Designing a minibinder against a bacterial ribosomal protein N-acetylase

The target is a bacterial ribosomal protein N-acetylase, with this sequence: MTIELRPLRVEDATEMADVLSDRTLYTFTGGGPPSEDELARRYAIQTRGESSDGAEEWINFVVTLGACKQPIGYVQATVPRNGGATEIAWVIGTQWQGHGYAKEAVKLLSTYLAERGITYLIAHIHPDHIASQRVAATVGLVPTGQVVDGEVRWDRRE

The starting design is a 63-residue minibinder: VDDEELREVFATHTNGRAIARRLAELLREDPSEEAVRRVARVARELGYSDFDEAEVEAIRRRR

The predicted pose of the binder on its target:
């Protein structure tokens, strides 16, 4: 089955509430599954594509699977306009884990960013979240010595 | 720190640790009791139950 990325839309809140509903997705990151209404409010802001002061560009993709374009997760990037590090993040819903889909999705995001000249990437990953560490390594991120609020900073300079 | 900046922090960061990291940065620049209350109020308005005043105060005190 084929993984694709498409831009997030506010109306994705309905399906994404189900995709993001498993509490185990939040074991290492904190928080919990958002309601459909909470997601719609967040997505209304996220889909603006940039911060109100213009300092950041926000890139948000839904990860889709197969010919039906089933939403299975998301990838995102926060791009500072001052040329600093771009932070990436990703989630694949529990029922679609274990198939390499997060690795494929983050590779697609990395390619999209590289085509736009964005190659300085970071992520913050809990030291016990082995699956996310393997995903980060797939796109060339390496752990640094920096720890921020219990998470290891991973970076890539290309 | 104003309400729009806070709404953007909560909306664009999808995990609690990322939100806390950004809030700590903002609260170092504006450490007032009013800023703490403002963060908690905006969190409540957006449905974030993990960021009441006590939790926001704890974030402000991080070193």
């Amino acid at each position: 089955m084929t993984i694709e990325l498409r831009p997030l839309r506010v109306e994705d809140a309905t399906e994404m509430a189900d995709v993001l509903s498993d509490r185990t997705l939040y074991t290492f990151t904190g928080g919990g599954p958002p309601s459909e209404d909470e997601l719609a409010r967040r997505y209304a802001i996220q889909t603006r594509g940039e911060s109100s002061d213009g300092a950041e560009e926000w890139i948000n993709f839904v990860v889709t699977l197969g010919a039906c374009k089933q939403p299975i997760g998301y990838v995102q990037a926060t791009v500072p306009r001052n040329g600093g590090a771009t932070e990436i993040a990703w989630v694949i819903g529990t029922q679609w884990q274990g198939h390499g889909y997060a690795k494929e999705a983050v590779k697609l995001l990395s390619t999209y960013l590289a085509e736009r000249g964005i190659t300085y990437l970071i992520a913050h990953i809990h030291p016990d979240h082995i699956a996310s560490q393997r995903v980060a390594a797939t796109v060339g991120l390496v752990p640094t010595g920096q720890v921020v609020d219990g998470e290891v900073r991973w970076d890539r300079r290309e | 720190v104003d309400d729009e900046e806070l709404r953007e922090v909560f909306a664009t960061h999808t995990n609690g640790r990322a939100i806390a990291r950004r809030l700590a940065e903002l609260l170092r620049e504006d450490p007032s009791e009013e800023a703490v209350r403002r963060v908690a109020r905006v969190a409540r308005e957006l449905g974030y139950s993990d960021f009441d005043e006590a939790e926001v105060e704890a974030i402000r005190r991080r070193r």

All structures and binding effects described here come from computer models, and none is an experimental measurement.

The first mutant, E8→Y/L46→E/R62→K, gives a large predicted loss against its parent, the starting design. In the parent, E8 on helix 1 forms a salt bridge with target R48, hydrogen bonds to target S52 and rests against target S51 and W58. Binder L46 grazes target E38 and R41, while binder R62 pairs with target D149. The mutant has no reliable modelled pose, and any of the three replacements could be responsible.

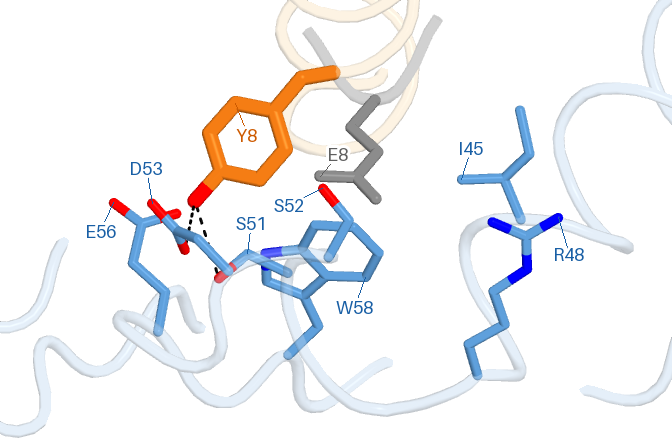
E8→Y near target R48, S51, S52 and W58, with the old side chain in gray, the new one in orange and target residues in blue. Throughout, dashed lines are the polar contacts of just the one model drawn; the discussion ignores those that don't recur across predictions.

E8→K on its own is a predicted loss, again without a dependable pose. Lysine puts a positive charge where glutamate paired with the target's R48, so the likely explanation is that an attraction has become a repulsion.

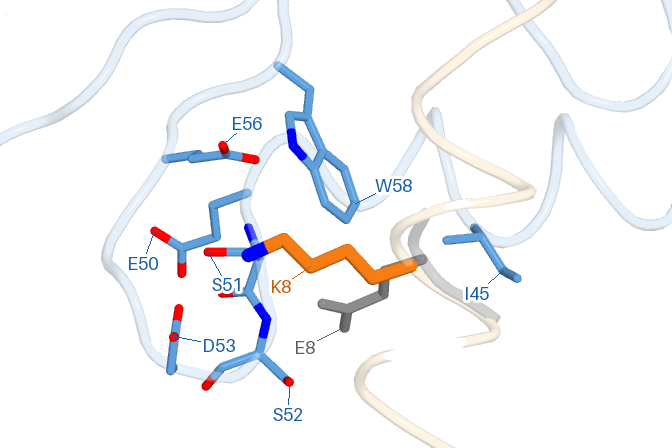
E8→K overlaid on the parent's pose, near target S51, S52 and W58.

R17→Q, on helix 2, leaves predicted binding about the same. Glutamine gives up arginine's hydrogen bond to the backbone of target F28, but keeps the contacts with target T29, D149 and E151. Despite those acidic neighbors, a positive charge seems unnecessary here. The parent stays.

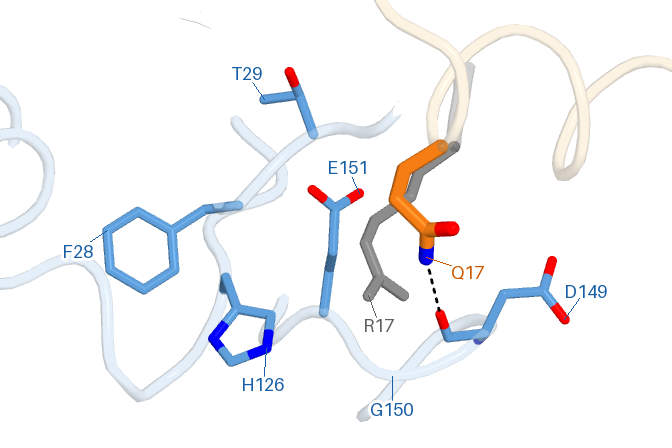
R17→Q among target F28, T29, D149 and E151.

With R7→K, the prediction is also essentially unchanged. Both long, positive side chains only brush target I45 from helix 1, so the replacement alters little and is not kept.

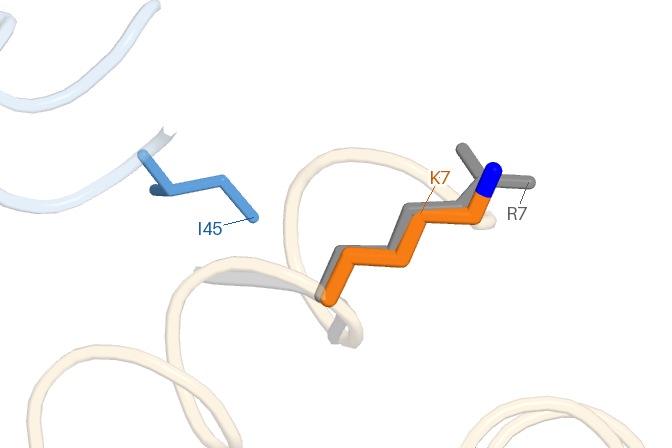
R7→K beside target I45.

R21→N/G47→Y/R62→N brings a predicted loss. The parent's R21, on helix 2, makes salt bridges with target E87 and E151 and lies against target H124 and V148, while the loop residue G47 just reaches target E38. Neutral asparagine cannot supply the salt bridges of either R21 or R62. That may matter, but with three replacements and no trustworthy pose, the cause stays open.

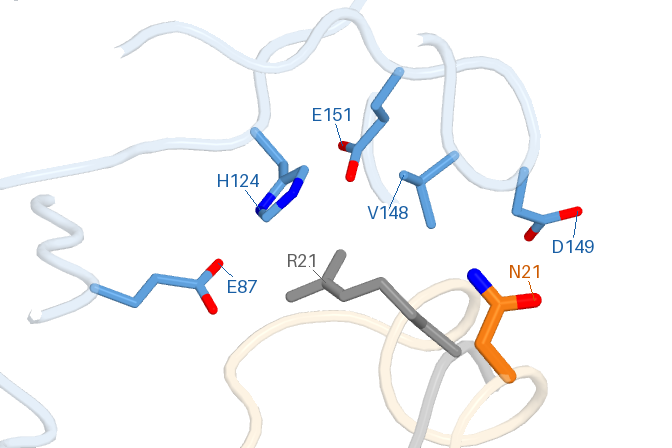
R21→N near target E87, H124, V148 and E151.

For E4→R/E8→M/Y48→A, the predicted loss is large, and the pose is uncertain. The mutant removes both helix 1 glutamates that pair with target R48. It also removes the binder's Y48, a loop tyrosine that lies against target R42 and hydrogen bonds to it. Stripping partners from two target arginines is plausibly costly, though the shares cannot be separated.

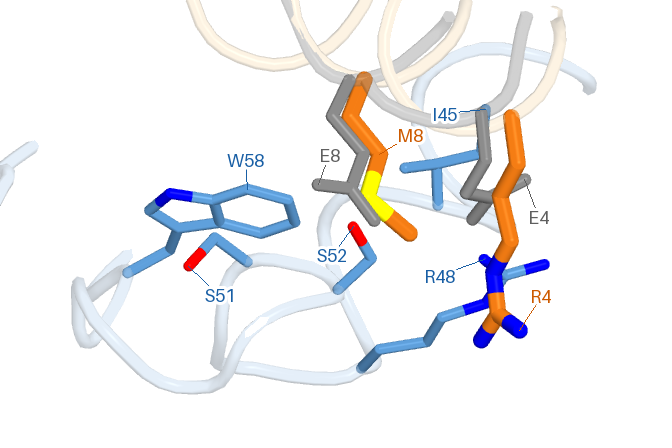
E8→M and E4→R near target R48, S51, S52 and W58.

E45→Y, on helix 3, produces a predicted gain. The glutamate hardly meets target R41, whereas the tyrosine packs against it and adds a hydrogen bond involving the backbone. An aromatic ring offers arginine a broad surface, which may be worth more than an opposite charge that never engages. Elsewhere, binder R7 settles onto target I45 and binder N15 bonds to target E151, while binder R17 leaves target T29. This mutant becomes the parent.

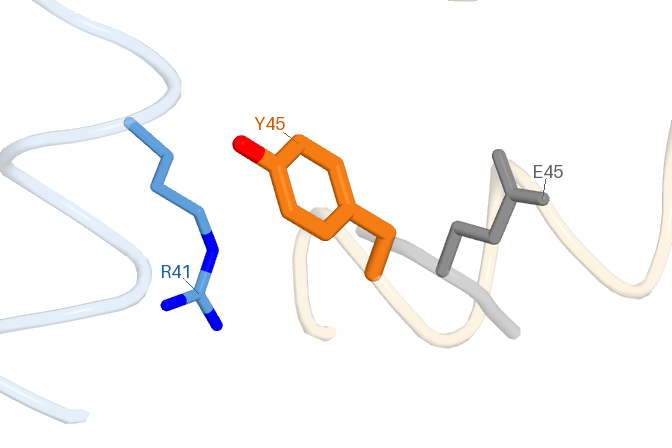
E45→Y beside target R41.

A11→E/T12→F/G47→N comes out as a large predicted loss, with no reliable pose. On the parent's helix 1, A11 fits against target R42 and I45, and T12 against target W58. Binder G47 lightly touches target E38 and R42. All three replacements add bulk, so crowding is a reasonable guess, but it cannot be pinned on one position.

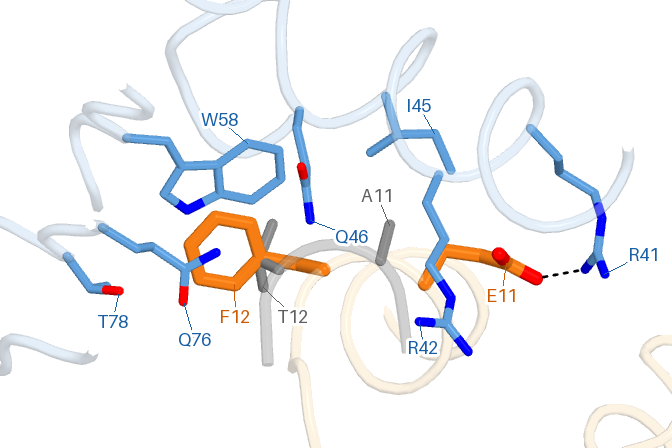
T12→F and A11→E near target R42, I45 and W58.

The mutant R7→E/T12→I/Y45→F shows a predicted loss. Isoleucine still meets target W58, and phenylalanine keeps tyrosine's contacts with target R41. Glutamate at position 7 has only a glancing contact with target I45, and binder E4 loses its salt bridge to target R48. These changes on helix 1 might account for the result, although no replacement is isolated.

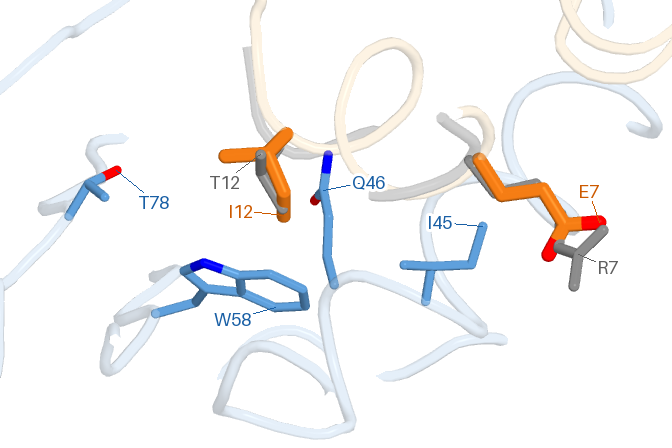
T12→I and R7→E near target I45 and W58.

Y48→L leads to a predicted loss. Leucine still packs against target R42, but it has no hydroxyl, and the hydrogen bond disappears. The neighboring binder L46 also slips off target I45. Hydrophobic contact alone appears insufficient here, and tyrosine probably suits the arginine because it offers both a flat ring and a polar tip.

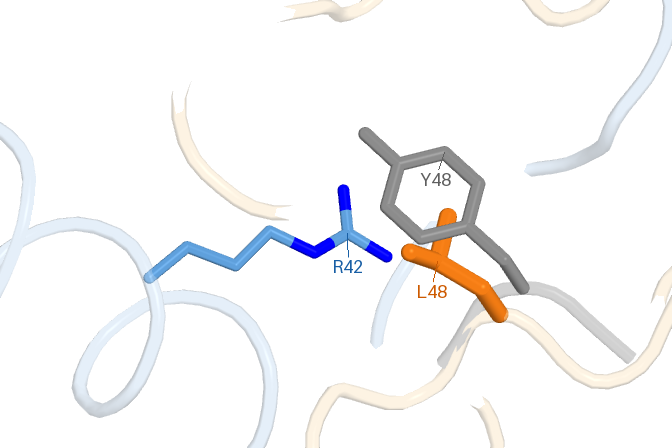
Y48→L beside target R42.

A predicted loss also follows E8→N. Asparagine preserves the hydrogen bonds to target S52 and the packing on target S51 and W58, but the salt bridge with target R48 is gone, as is the bond from binder Y48 to target R42. Together with the lysine mutant, this suggests that position 8 needs its negative charge as well as its hydrogen bonds.

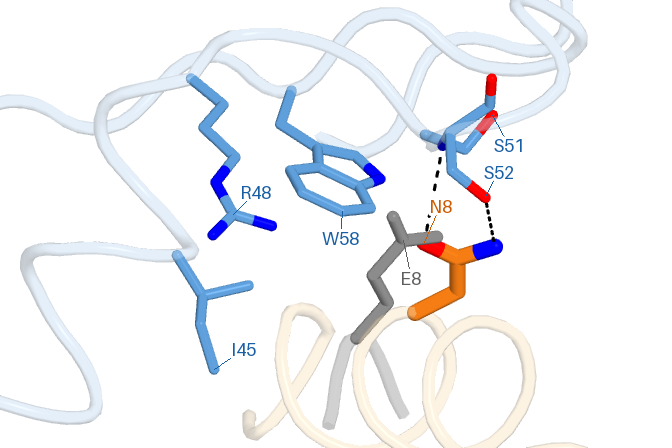
E8→N among target R48, S51, S52 and W58.

R17→F makes no appreciable difference to predicted binding. Arginine's hydrogen bond to the backbone of target D149 goes, and the ring lies against target T29 and E151. Since charged, polar and aromatic residues all fare alike, this side chain seems to offer little net benefit. The parent is retained.

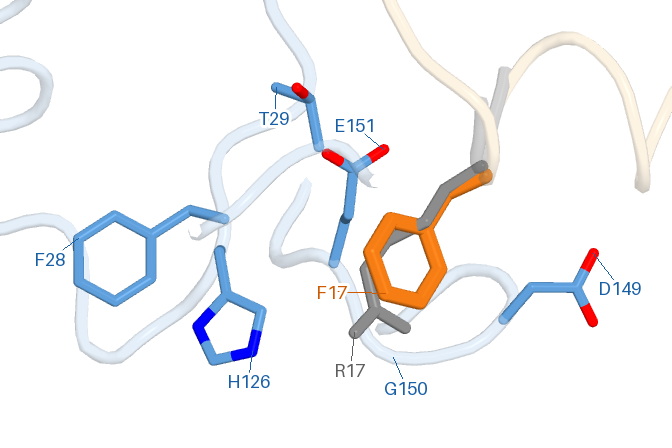
R17→F among target T29, D149 and E151.

A11→M results in a large predicted loss. Methionine keeps alanine's contacts with target R42 and I45 and extends to target R41. Meanwhile, binder R7 loses its packing on target I45, and binder N15 its bond to target E151, although some new contacts form. A longer side chain may disturb the way helix 1 sits against the target's helix, even while touching more of it.

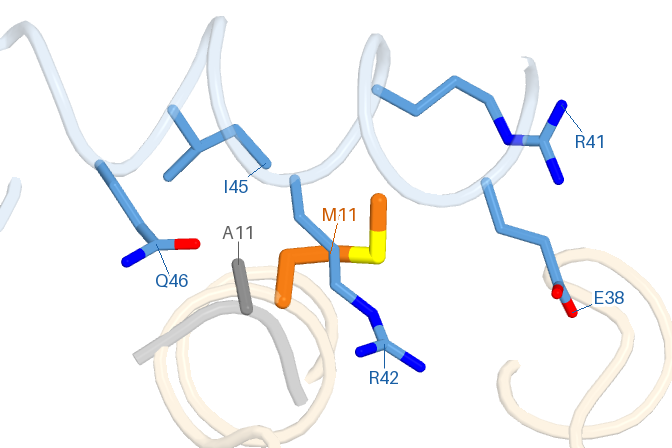
A11→M against target R41, R42 and I45.

The outcome for R7→A/A11→G/N15→Q is a predicted loss. The smaller residues at positions 7 and 11 only skim the target's helix around I45. In the loop after helix 1, glutamine stays on target T29 but lacks asparagine's hydrogen bond to target E151. A new salt bridge between binder R22 and target E56 apparently does not compensate, and the three effects remain entangled.

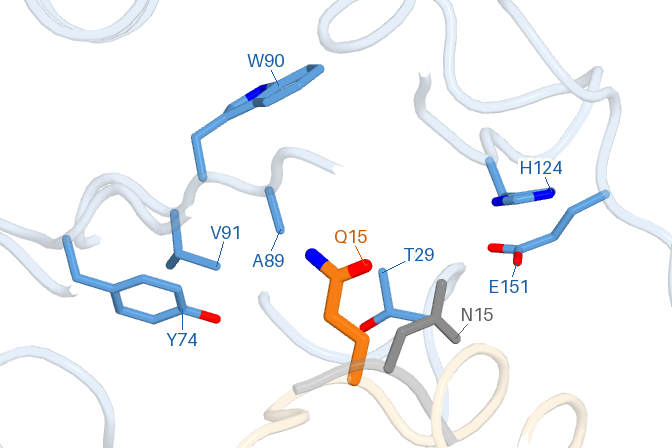
N15→Q near target T29 and E151.

With T14→A, predicted binding holds roughly level. This loop threonine packs against target Y74 and hydrogen bonds to it, whereas alanine makes only faint contact with target Q76 and A89. The bond looks dispensable, perhaps because water can serve the same polar groups. The replacement is not carried forward.

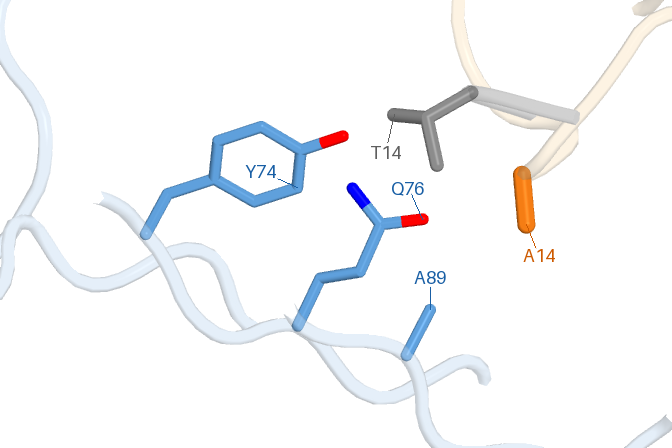
T14→A near target Y74, Q76 and A89.

R7→W causes a large predicted loss. Tryptophan packs on target I45, as arginine does, while binder R21 loses touch with target D149 and binder L46 with target R42. These modest shifts do not explain so large a drop. Given that lysine was tolerated, the position may prefer a flexible, positive side chain to a rigid ring.

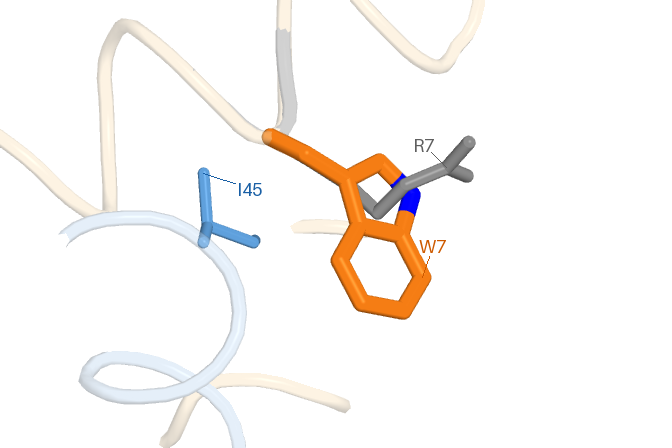
R7→W beside target I45.

For A18→K/L46→D/R62→Q, the models give a large predicted loss. Lysine on helix 2 creates a salt bridge with target E87 and touches target H124, where alanine had no lasting contact. Aspartate pairs with target R41, but gives up leucine's packing across target R41, R42 and I45 and a backbone hydrogen bond to R42. Position 62 has no stable contact in either design. The lost packing is a plausible but unproven cause, and two new salt bridges do not rescue the mutant.

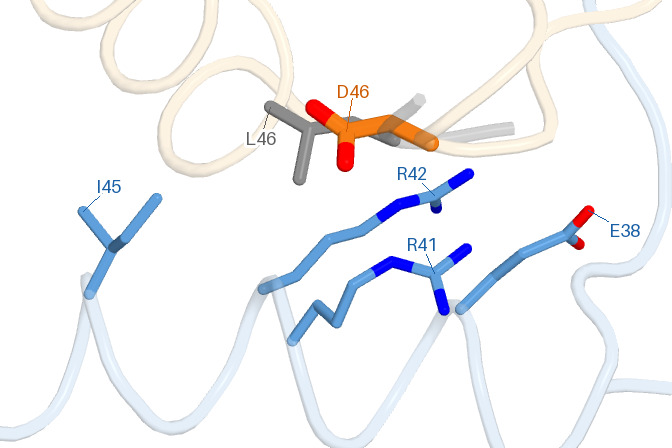
L46→D near target E38, R41, R42 and I45.

R17→G yields a predicted gain and becomes the new parent. Arginine packs on target D149 and E151 and bonds to the D149 backbone, while glycine scarcely touches D149, so the contacts do not explain the improvement. Arginine, glutamine and phenylalanine are all fairly large, and removing the side chain may relieve crowding or free the backbone near the start of helix 2.

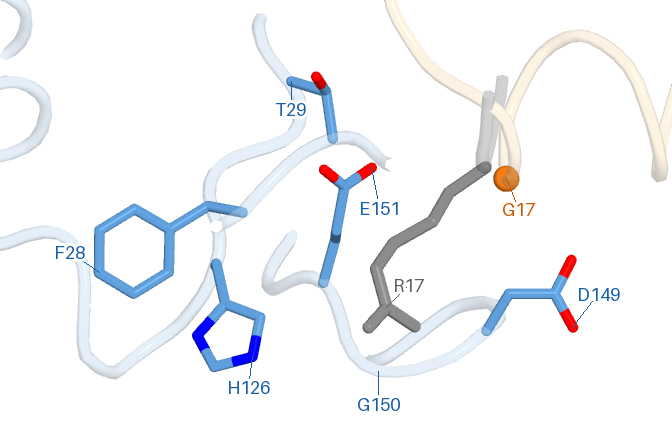
R17→G near target T29, D149 and E151.

N15→S/G16→H/A20→R gives a predicted gain and is carried forward. In this parent, N15 merely rests on target E151, whereas serine hydrogen bonds to it and packs on target T29. Histidine keeps glycine's backbone bond to target T29, lies across target G30 and G31, and bonds to the G31 backbone. Arginine at position 20 just reaches target D149. Binder G47 and D50 lose hydrogen bonds to target R42 and G31, respectively. The exposed backbone of a glycine-rich loop may suit a flat, polar ring, but the credit belongs to the three replacements together.

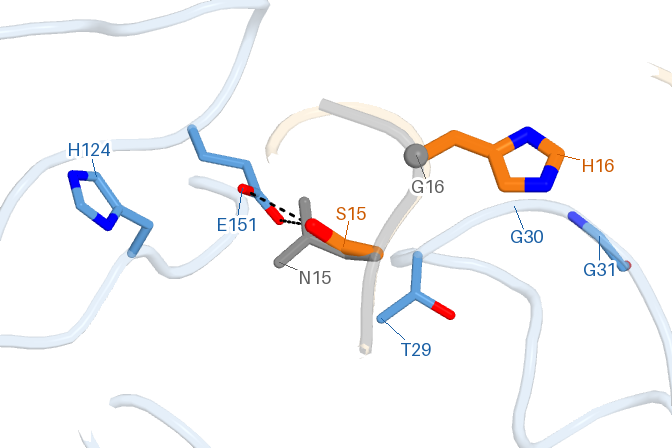
G16→H and N15→S near target T29, G30, G31 and E151.

That mutant is the best design overall, with a large predicted gain over the start and a confidently modelled interface. It carries N15→S/G16→H/R17→G/A20→R/E45→Y.

Its sequence is: VDDEELREVFATHTSHGAIRRRLAELLREDPSEEAVRRVARVARYLGYSDFDEAEVEAIRRRR

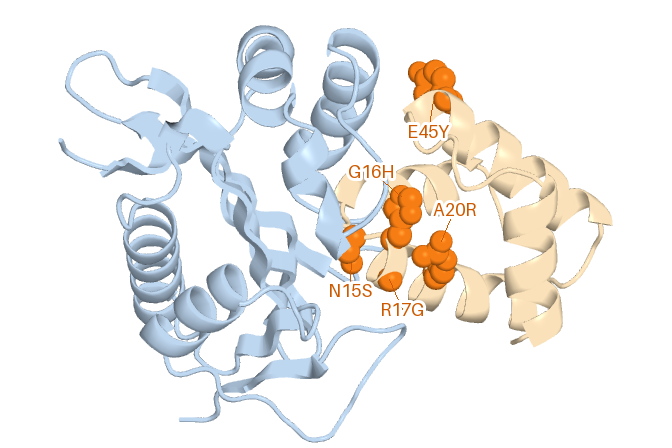
The final complex, with the target in pale blue, the binder in pale orange and the side chains that differ from the start as orange spheres.

On helix 1, the predictions favor glutamate at binder position 8, where it can pair with target R48 and hydrogen bond to target S52, next to T12 on target W58. They favor a small alanine at position 11 against target R42 and I45, and arginine or lysine at position 7. Neutralizing or reversing the charge at 8, or placing methionine at 11 or tryptophan at 7, lowers predicted binding.

Around target R41, R42 and I45, the models prefer broad packing surfaces, with tyrosine at binder position 45 and a hydrogen-bonding tyrosine at 48. Leucine at 46 also looks worth keeping, although it was only ever replaced alongside other residues. Acidic residues are not automatically good partners for these arginines.

Near the target's T29 to G31 loop and its acidic D149 and E151, the predictions favor glycine at binder position 17, along with serine at 15, histidine at 16 and arginine at 20 as a set. Binder R21 retains a salt bridge to target E87, though its value was never tested alone, and position 14 tolerates alanine. Across this interface, the thing to avoid is adding bulk or charge just to make another contact, since predicted binding appears to depend more on how well the whole binder fits.